Designing a minibinder against a CheW-like protein

How does a small binder cover a surface that mixes oily side chains with polar and charged groups? Burying nonpolar surface is generally favorable, but a polar group taken out of water needs a new partner. This site, on a CheW-like domain-containing protein from Alkalibacterium, poses both problems.

The target sequence, possibly one domain of the protein, is: MAQHILFKAGNQTFALPIDQTDKIIALENITRIPDVSSYIIGVQDIEDEVIAIIDLADRFFAQPNQNQEETEIILVNWKETKVGLLVDEVKTVQAYDTADLIDKEAEKVDGLSTSYITAFVQSQDEIIPVLDPHSLFTGDQAEEMRKLVAIHAIKV

The starting binder is: MKRFTAEEQKRLLLRQGNPFVALYVYYEYRRNAETDPEWRELFEDPEVQELFERIFSKYQDRLLQ

A model of the two together, with the target as the first chain:
Amino acid sequence: MAQHILFKAGNQTFALPIDQTDKIIALENITRIPDVSSYIIGVQDIEDEVIAIIDLADRFFAQPNQNQEETEIILVNWKETKVGLLVDEVKTVQAYDTADLIDKEAEKVDGLSTSYITAFVQSQDEIIPVLDPHSLFTGDQAEEMRKLVAIHAIKV
Amino acid sequence: MKRFTAEEQKRLLLRQGNPFVALYVYYEYRRNAETDPEWRELFEDPEVQELFERIFSKYQDRLLQ
Repeated sequence: MAQHILFKAGNQTFALPIDQTDKIIALENITRIPDVSSYIIGVQDIEDEVIAIIDLADRFFAQPNQNQEETEIILVNWKETKVGLLVDEVKTVQAYDTADLIDKEAEKVDGLSTSYITAFVQSQDEIIPVLDPHSLFTGDQAEEMRKLVAIHAIKV
Repeated sequence: MKRFTAEEQKRLLLRQGNPFVALYVYYEYRRNAETDPEWRELFEDPEVQELFERIFSKYQDRLLQ
């Protein structure tokens, strides 16, 4: 059995393995950044580390979070650093064992990249994707985020 | 816990146009269609295939990255 944080982005519930999360924080003193992908809200200094903050509902659904300053950020491991996921609601912690997980197929669907989904959970009337935060941002997304963090880390 | 039937999954897909639900339903149809003619008939239905295509196309830019 592994513990997962359940949260909402848009109208969809997701699960994150708790061992891939650091903590839950508030949006505070963020440096907002224009002229980047819309889901990159900006950067925030967290414990002497510059962390990119991502509007996850915008990233997945093009539905920007309308209450950013009243919701929470889930700080997750990403590559050799961290990223902040601004979510619409942090719900609860739930344990799932292997029998609760529905494996995804290995084949791609119409060229979609779904490497960040490791499984699904069927819970009551919901289908809950389980996310691997290390795979959430790859390729050009990862490069954009790294450049942004690097630029703002030298502004002391 | 009882998984959704093929008909229940079609209704879920029609009720929610989000790509994560659509992806789950697509995988379940494909998995079950190998051994169950009812699921195969639904998976091969042009209306269902068009619905998958519409949902995945709409969110392609968000999901490819």

All structures and outcomes here come from computation, not measurement. Each candidate is made from, and compared with, the template, meaning the best design so far. Residues belong to the binder unless marked as the target's.

Is F20H/R30I/Q65Y a gain, a loss or neutral for binding? Phe20, in helix 2, nestles among target Phe14, Phe60, Phe61, Tyr116, Ile117 and Pro129. Arg30 forms a salt bridge with target Glu107, and Gln65 has no lasting partner.

Result: A large predicted loss, with no reliable placement of the binder. Histidine may be too polar for that oily pocket, though the changes are not tested separately.

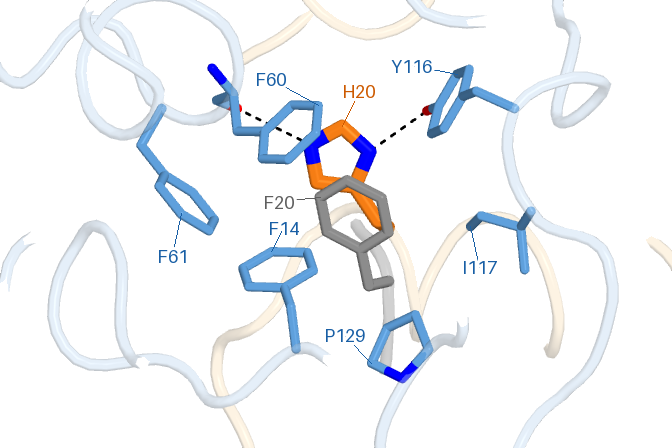
F20H beside target Phe14, Phe60 and Tyr116, with the old side chain gray, the new one orange and target residues blue. The close-ups each come from a single predicted structure, whose polar contacts are dashed; some don't hold up in repeat predictions, and the text doesn't count them.

Does K2S/Y24F/R30E help or hurt? Lys2 makes a backbone hydrogen bond to target Gln122, Tyr24 in helix 2 lies against target Ile102, Phe120 and Ile127, and Arg30 pairs with target Glu107.

Result: Neither, by prediction, so the template stays. Ser2 and Glu30 lose their partners, while Phe24 keeps the ring's contacts and adds target Gln122. The hydroxyl and salt bridge seem dispensable here.

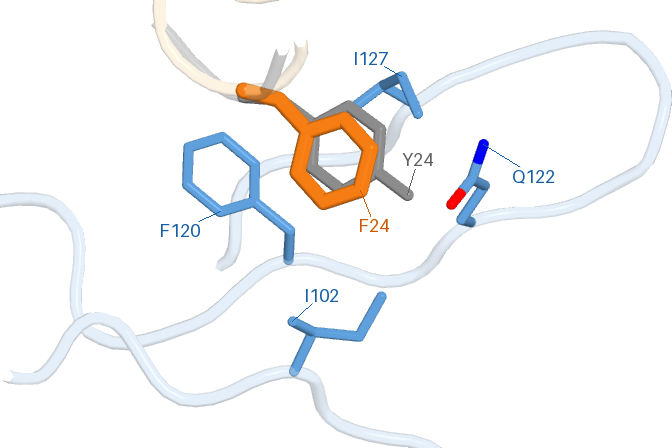
Y24F among target Ile102, Phe120, Gln122 and Ile127.

Is the binder improved by F20D/V21E/F56I? Phe20 fills the aromatic pocket, Val21 grazes target Gln12, and Phe56 in helix 4 rests on target Val109 and Leu112.

Result: It appears not; predicted binding worsens sharply, and no dependable complex emerges. Burying aspartate's charge is one plausible cause.

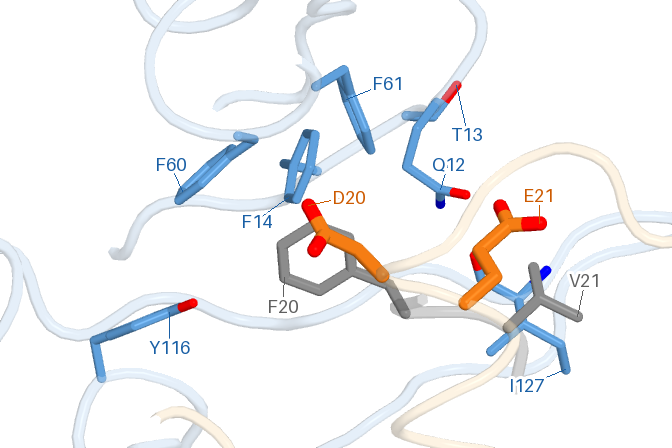
F20D/V21E overlaid on the template's pose, near target Gln12, Phe14 and Phe60.

Would you label Y24M/Y26W/F56I a gain, a loss or neutral? Tyr24 covers target Ile102, Phe120 and Ile127, Tyr26 brushes target Val109, and Phe56 meets target Val109 and Leu112.

Result: A large predicted loss, leaving the binder's position uncertain. The replacements are all hydrophobic, which suggests that shape matters too.

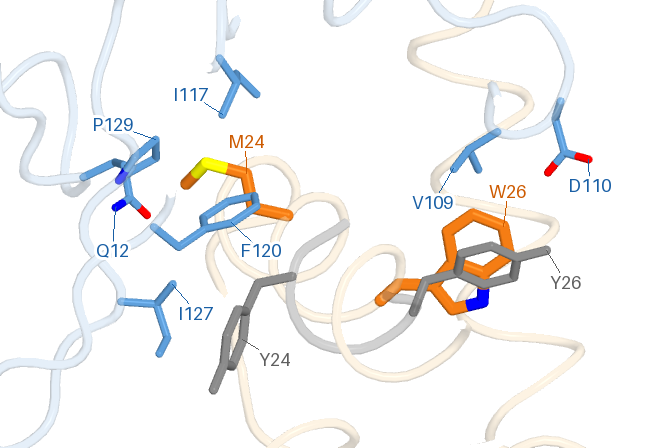
Y24M/Y26W overlaid on the template's pose, near target Val109, Phe120 and Ile127.

Does F20Y/Y26S/R31E help or hurt? Phe20 occupies its pocket, Tyr26 skims target Val109, and Arg31 lightly touches target Asp103 and Lys104.

Result: It hurts predicted binding badly, and the model finds no convincing arrangement. The pocket may reject even a hydroxyl, but the other changes could be responsible.

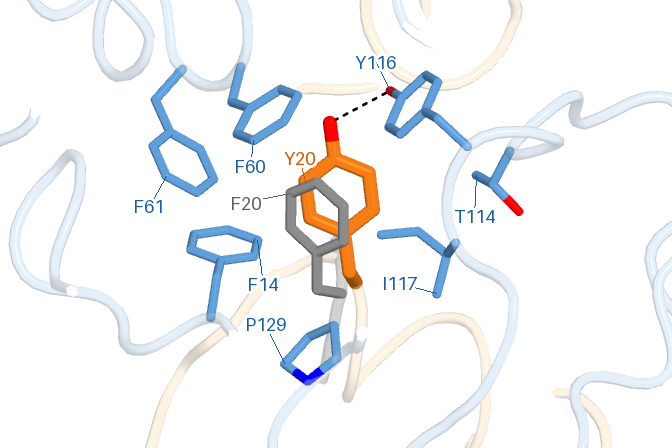
F20Y among target Phe14, Phe60, Phe61 and Tyr116.

Does M1S/F4L/R30M improve the binder? In the opening loop, Met1 touches target Gln122, while Phe4 bonds to it through its backbone and lies against target Gln122, Asp125 and Ile127. Arg30 pairs with target Glu107.

Result: It appears so; predicted binding improves, and this becomes the template. Ser1 grazes target Ala99 and Asp100, Leu4 rests on target Gln122, Met30 skims target Glu107, and Leu64 reaches target Gly111. These mostly lighter contacts do not explain the gain.

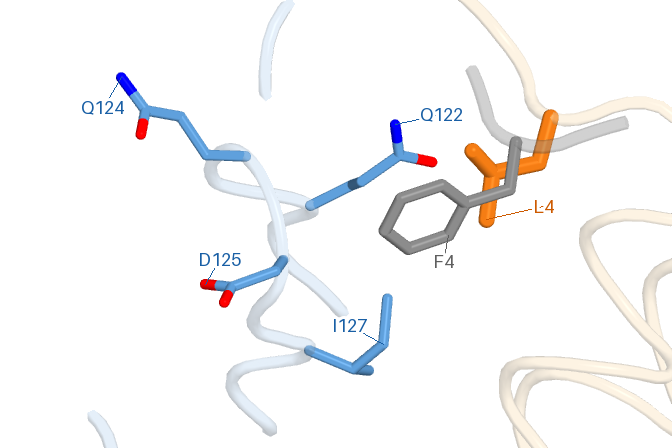
F4L beside target Gln122, Asp125 and Ile127.

Is R15I/F20K/R31E a gain, a loss or neutral? Arg15 in helix 1 brushes target Asp125, and Phe20 sits in its pocket. Arg31 now bonds to the backbone of target Asp103 and pairs with target Glu105.

Result: A large predicted loss, without a trustworthy pose. Lysine would bury a charge, and Glu31 may repel target Glu105.

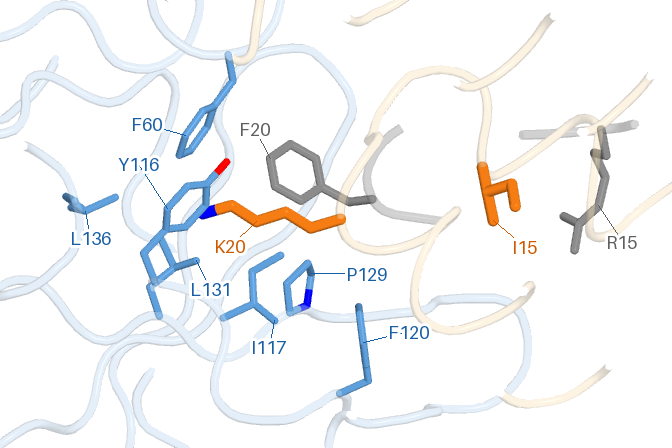
R15I/F20K overlaid on the template's pose, with target Phe60, Tyr116 and Ile117.

Does L12K help or hurt? Leu12, in helix 1, leans on target Ile127.

Result: It hurts greatly in the prediction. Lys12 finds no stable partner and Leu4 leaves target Gln122, although Val21 reaches target Ile127. Leucine probably seats this end of the binder through hydrophobic packing that lysine cannot sustain.

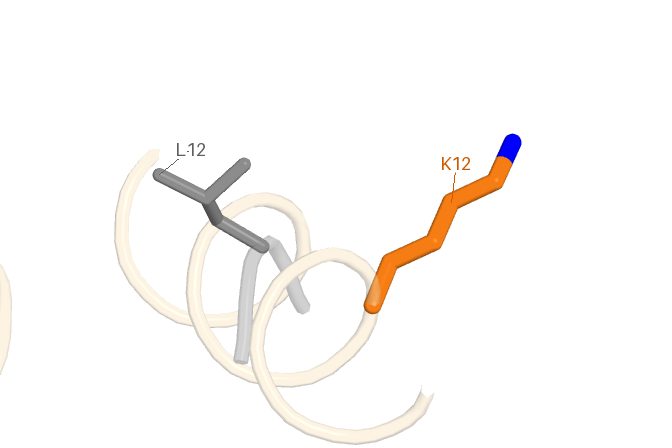
L12K, with the template overlaid on the candidate's pose.

Is the binder improved by S1Q/R15A/F56Y? Ser1 grazes target Ala99 and Asp100, Arg15 grazes target Asp125, and Phe56 covers target Val109 and Leu112.

Result: It appears not; predicted binding is far worse. Gln1 and Ala15 make no lasting contact, and Tyr56 shifts to target Gly111. Its hydroxyl may suit the nonpolar patch poorly.

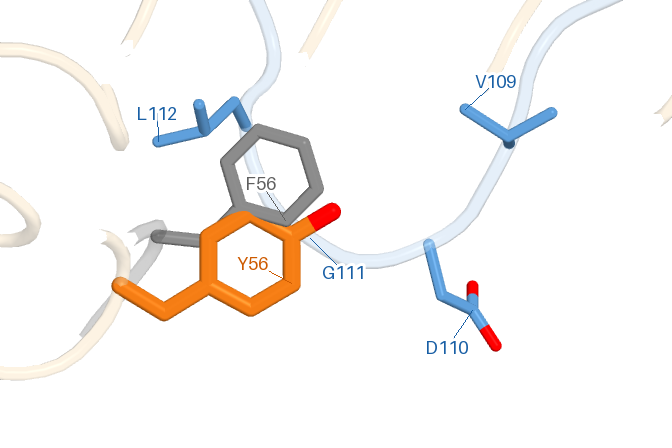
F56Y beside target Val109, Gly111 and Leu112.

Is Q16E a gain, a loss or neutral? Gln16, in the loop after helix 1, hydrogen-bonds to the backbone of target Asp125.

Result: A predicted loss. Glu16 lets go, although Arg15 takes up a bond to that backbone. Glutamate lacks glutamine's donor group and may be repelled by the aspartate.

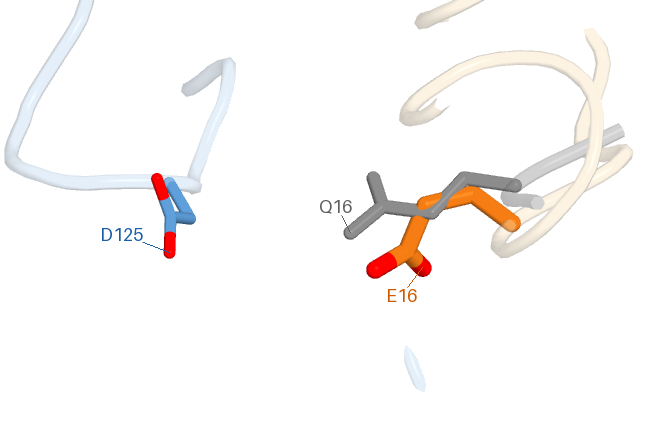
Q16E near target Asp125.

Does L63V help or hurt? Leu63, in helix 4, rests against target Leu112.

Result: It helps predicted binding and is carried into the template. Val63 sits on target Phe60 and makes a backbone hydrogen bond to target Tyr116. Tyr26 reaches target Leu112, Tyr27 bonds to that residue's backbone, and Gln65 pairs backbones with target Ser113. The shorter side chain seems to let the binder settle against this target loop.

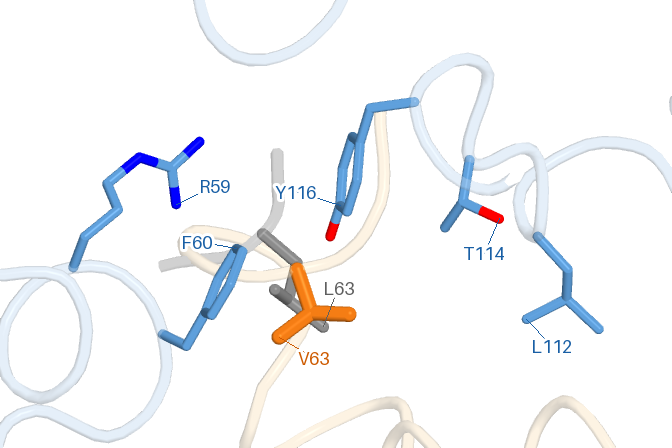
L63V among target Phe60, Leu112 and Tyr116.

Does Y26Q improve the binder? Tyr26, in helix 2, spans target Val109 and Leu112.

Result: It appears not; predicted binding worsens. Gln26 keeps only target Leu112, and Tyr27 trades its bond there for one to the backbone of target Asp103. A broad ring probably covers this oily patch better than an amide.

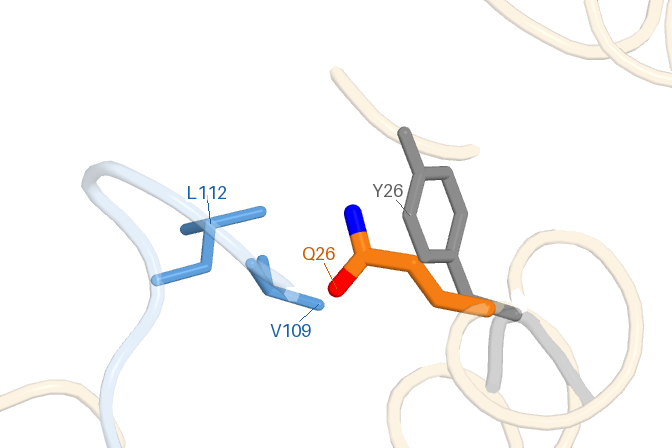
Y26Q beside target Val109 and Leu112.

Would you call Q16H/N18T/V63N a gain, a loss or neutral? Gln16 now only brushes target Asp125, Asn18 hydrogen-bonds to target Gln12, and Val63 engages target Phe60 and Tyr116.

Result: A large predicted loss. His16 and Thr18 preserve their predecessors' contacts, but Asn63 merely grazes target Arg59, and Tyr26, Tyr27 and Leu64 release target Leu112. Polarity at position 63 is the likeliest cause, though it is not isolated.

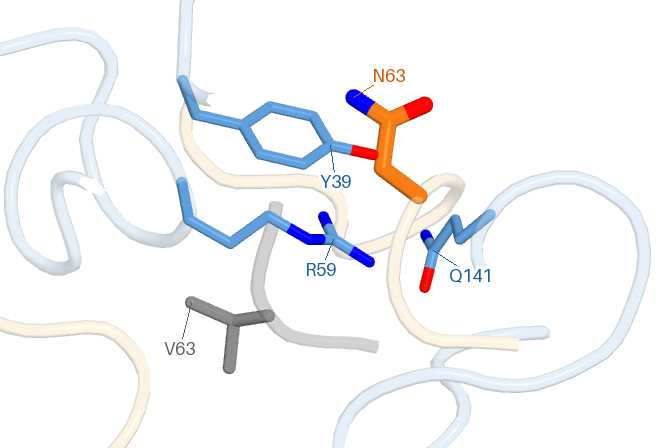
V63N with target Tyr39, Arg59 and Gln141, the template overlaid on the candidate's pose.

Does L4S help or hurt? Leu4 lies against target Gln122.

Result: It hurts, by prediction, even though Ser4 hydrogen-bonds to target Gln122. A bond that competes with water may be worth less than leucine's packing.

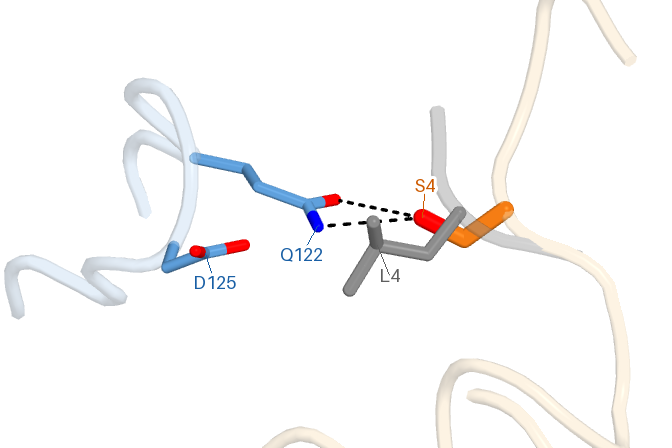
L4S near target Gln122 and Asp125.

Is the binder improved by K2R? Lys2 makes a backbone hydrogen bond to target Gln122.

Result: It appears not; predicted binding hardly changes, and Lys2 stays. Arg2 keeps the bond, presumably because backbone bonding depends little on the side chain.

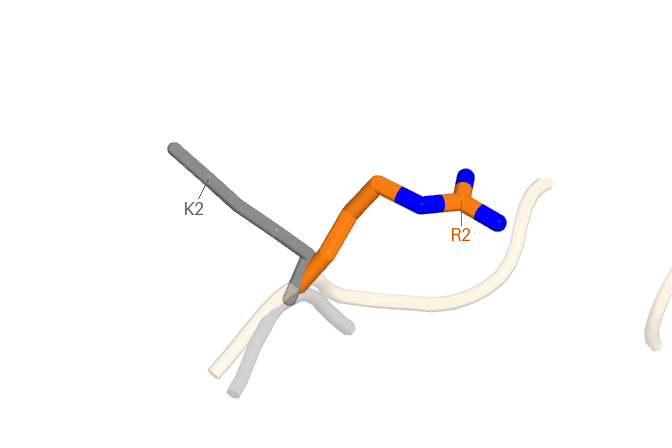
K2R in close-up, with no target residue near enough to draw.

Is Y27L a gain, a loss or neutral? Tyr27, in helix 2, touches target Lys104 and Phe120 and bonds to the backbone of target Leu112.

Result: Neutral in the prediction, so Tyr27 stays. Leu27 retains target Lys104 while Leu23 picks up target Phe120, perhaps compensating for the missing ring.

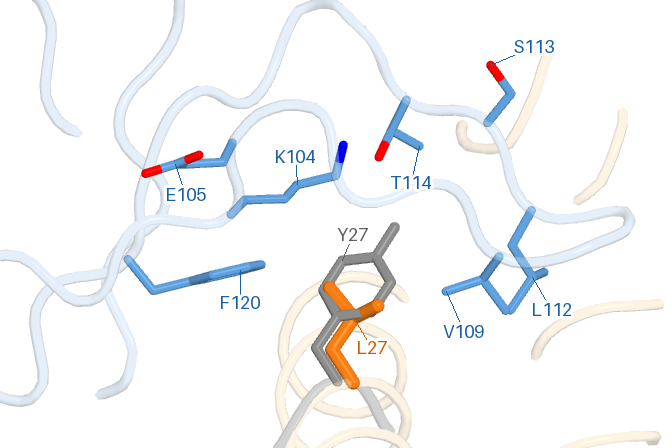
Y27L among target Lys104, Leu112 and Phe120.

Does L23R help or hurt? Leu23, a helical turn from Phe20, rests on target Thr114.

Result: It hurts predicted binding severely. Arg23 moves to target Leu112, Tyr24 loses a hydrogen bond to target Gln122, and Tyr27 leaves target Phe120. A long, charged side chain probably unsettles this largely nonpolar face.

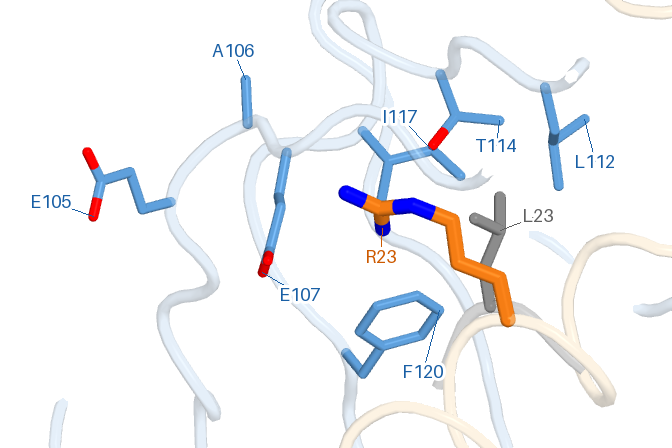
L23R among target Leu112, Thr114 and Phe120.

Does L4P/Y26Q/F56M improve the binder? Leu4 touches target Gln122, Tyr26 covers target Val109 and Leu112, and Phe56 also meets target Leu112.

Result: It appears not; predicted binding worsens. Pro4 keeps its contact, Gln26 retains only target Leu112, and Met56 disengages. Y26Q is unfavorable alone and could account for the decline.

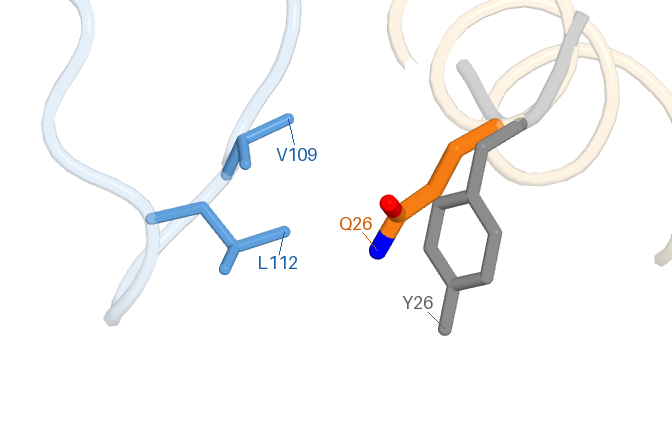
Y26Q with target Val109 and Leu112.

Is Y24W/F56Y/L64R a gain, a loss or neutral? Tyr24 covers target Ile102, Phe120 and Ile127 and bonds to target Gln122. Phe56 and the tail residue Leu64 both touch target Leu112.

Result: A large predicted loss. Trp24 keeps only target Phe120 and Ile127, Tyr56 moves to target Asp110 and Gly111, and Arg64 also shifts to target Gly111. Extra bulk at position 24 and polarity around target Leu112 may both contribute.

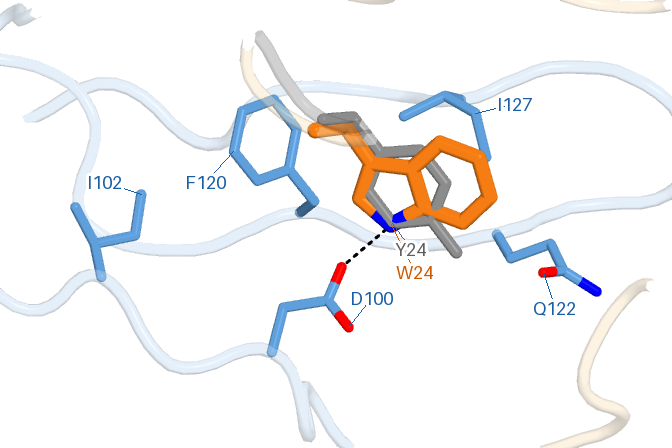
Y24W among target Ile102, Phe120, Gln122 and Ile127.

The best design carries M1S/F4L/R30M/L63V and is predicted to bind far better than the start, with a confidently modelled interface. Its sequence is: SKRLTAEEQKRLLLRQGNPFVALYVYYEYMRNAETDPEWRELFEDPEVQELFERIFSKYQDRVLQ

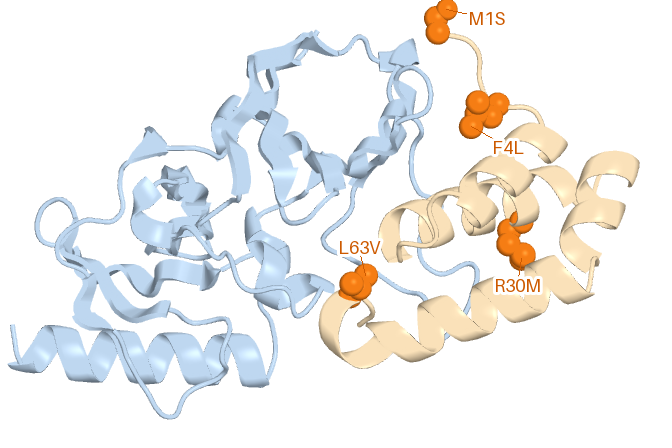
The final complex, with the target pale blue, the binder pale orange and side chains that differ from the start as orange spheres.

What does this target want from a binder? The predictions favor a hydrophobic face on helix 2, with Phe20 in the pocket around target Phe14, Phe60, Phe61 and Tyr116. Every candidate replacing it fares far worse, though always with other changes. Beside it, they favor leucine at 23, tyrosine or phenylalanine at 24, and tyrosine at 26 over target Val109 and Leu112.

Around that face, they favor compact, nonpolar valine at 63 against target Phe60, Leu12 against target Ile127, leucine over serine at 4, and probably Phe56 and Leu64 on target Leu112. Asn18, Arg62 and Gln65 supply polar contacts whose separate worth is untested, while positions 2, 27 and 30 tolerate some variety. The predictions argue against charge at 12, 20 or 23, an acid at 16, and trading nonpolar packing for polar side chains.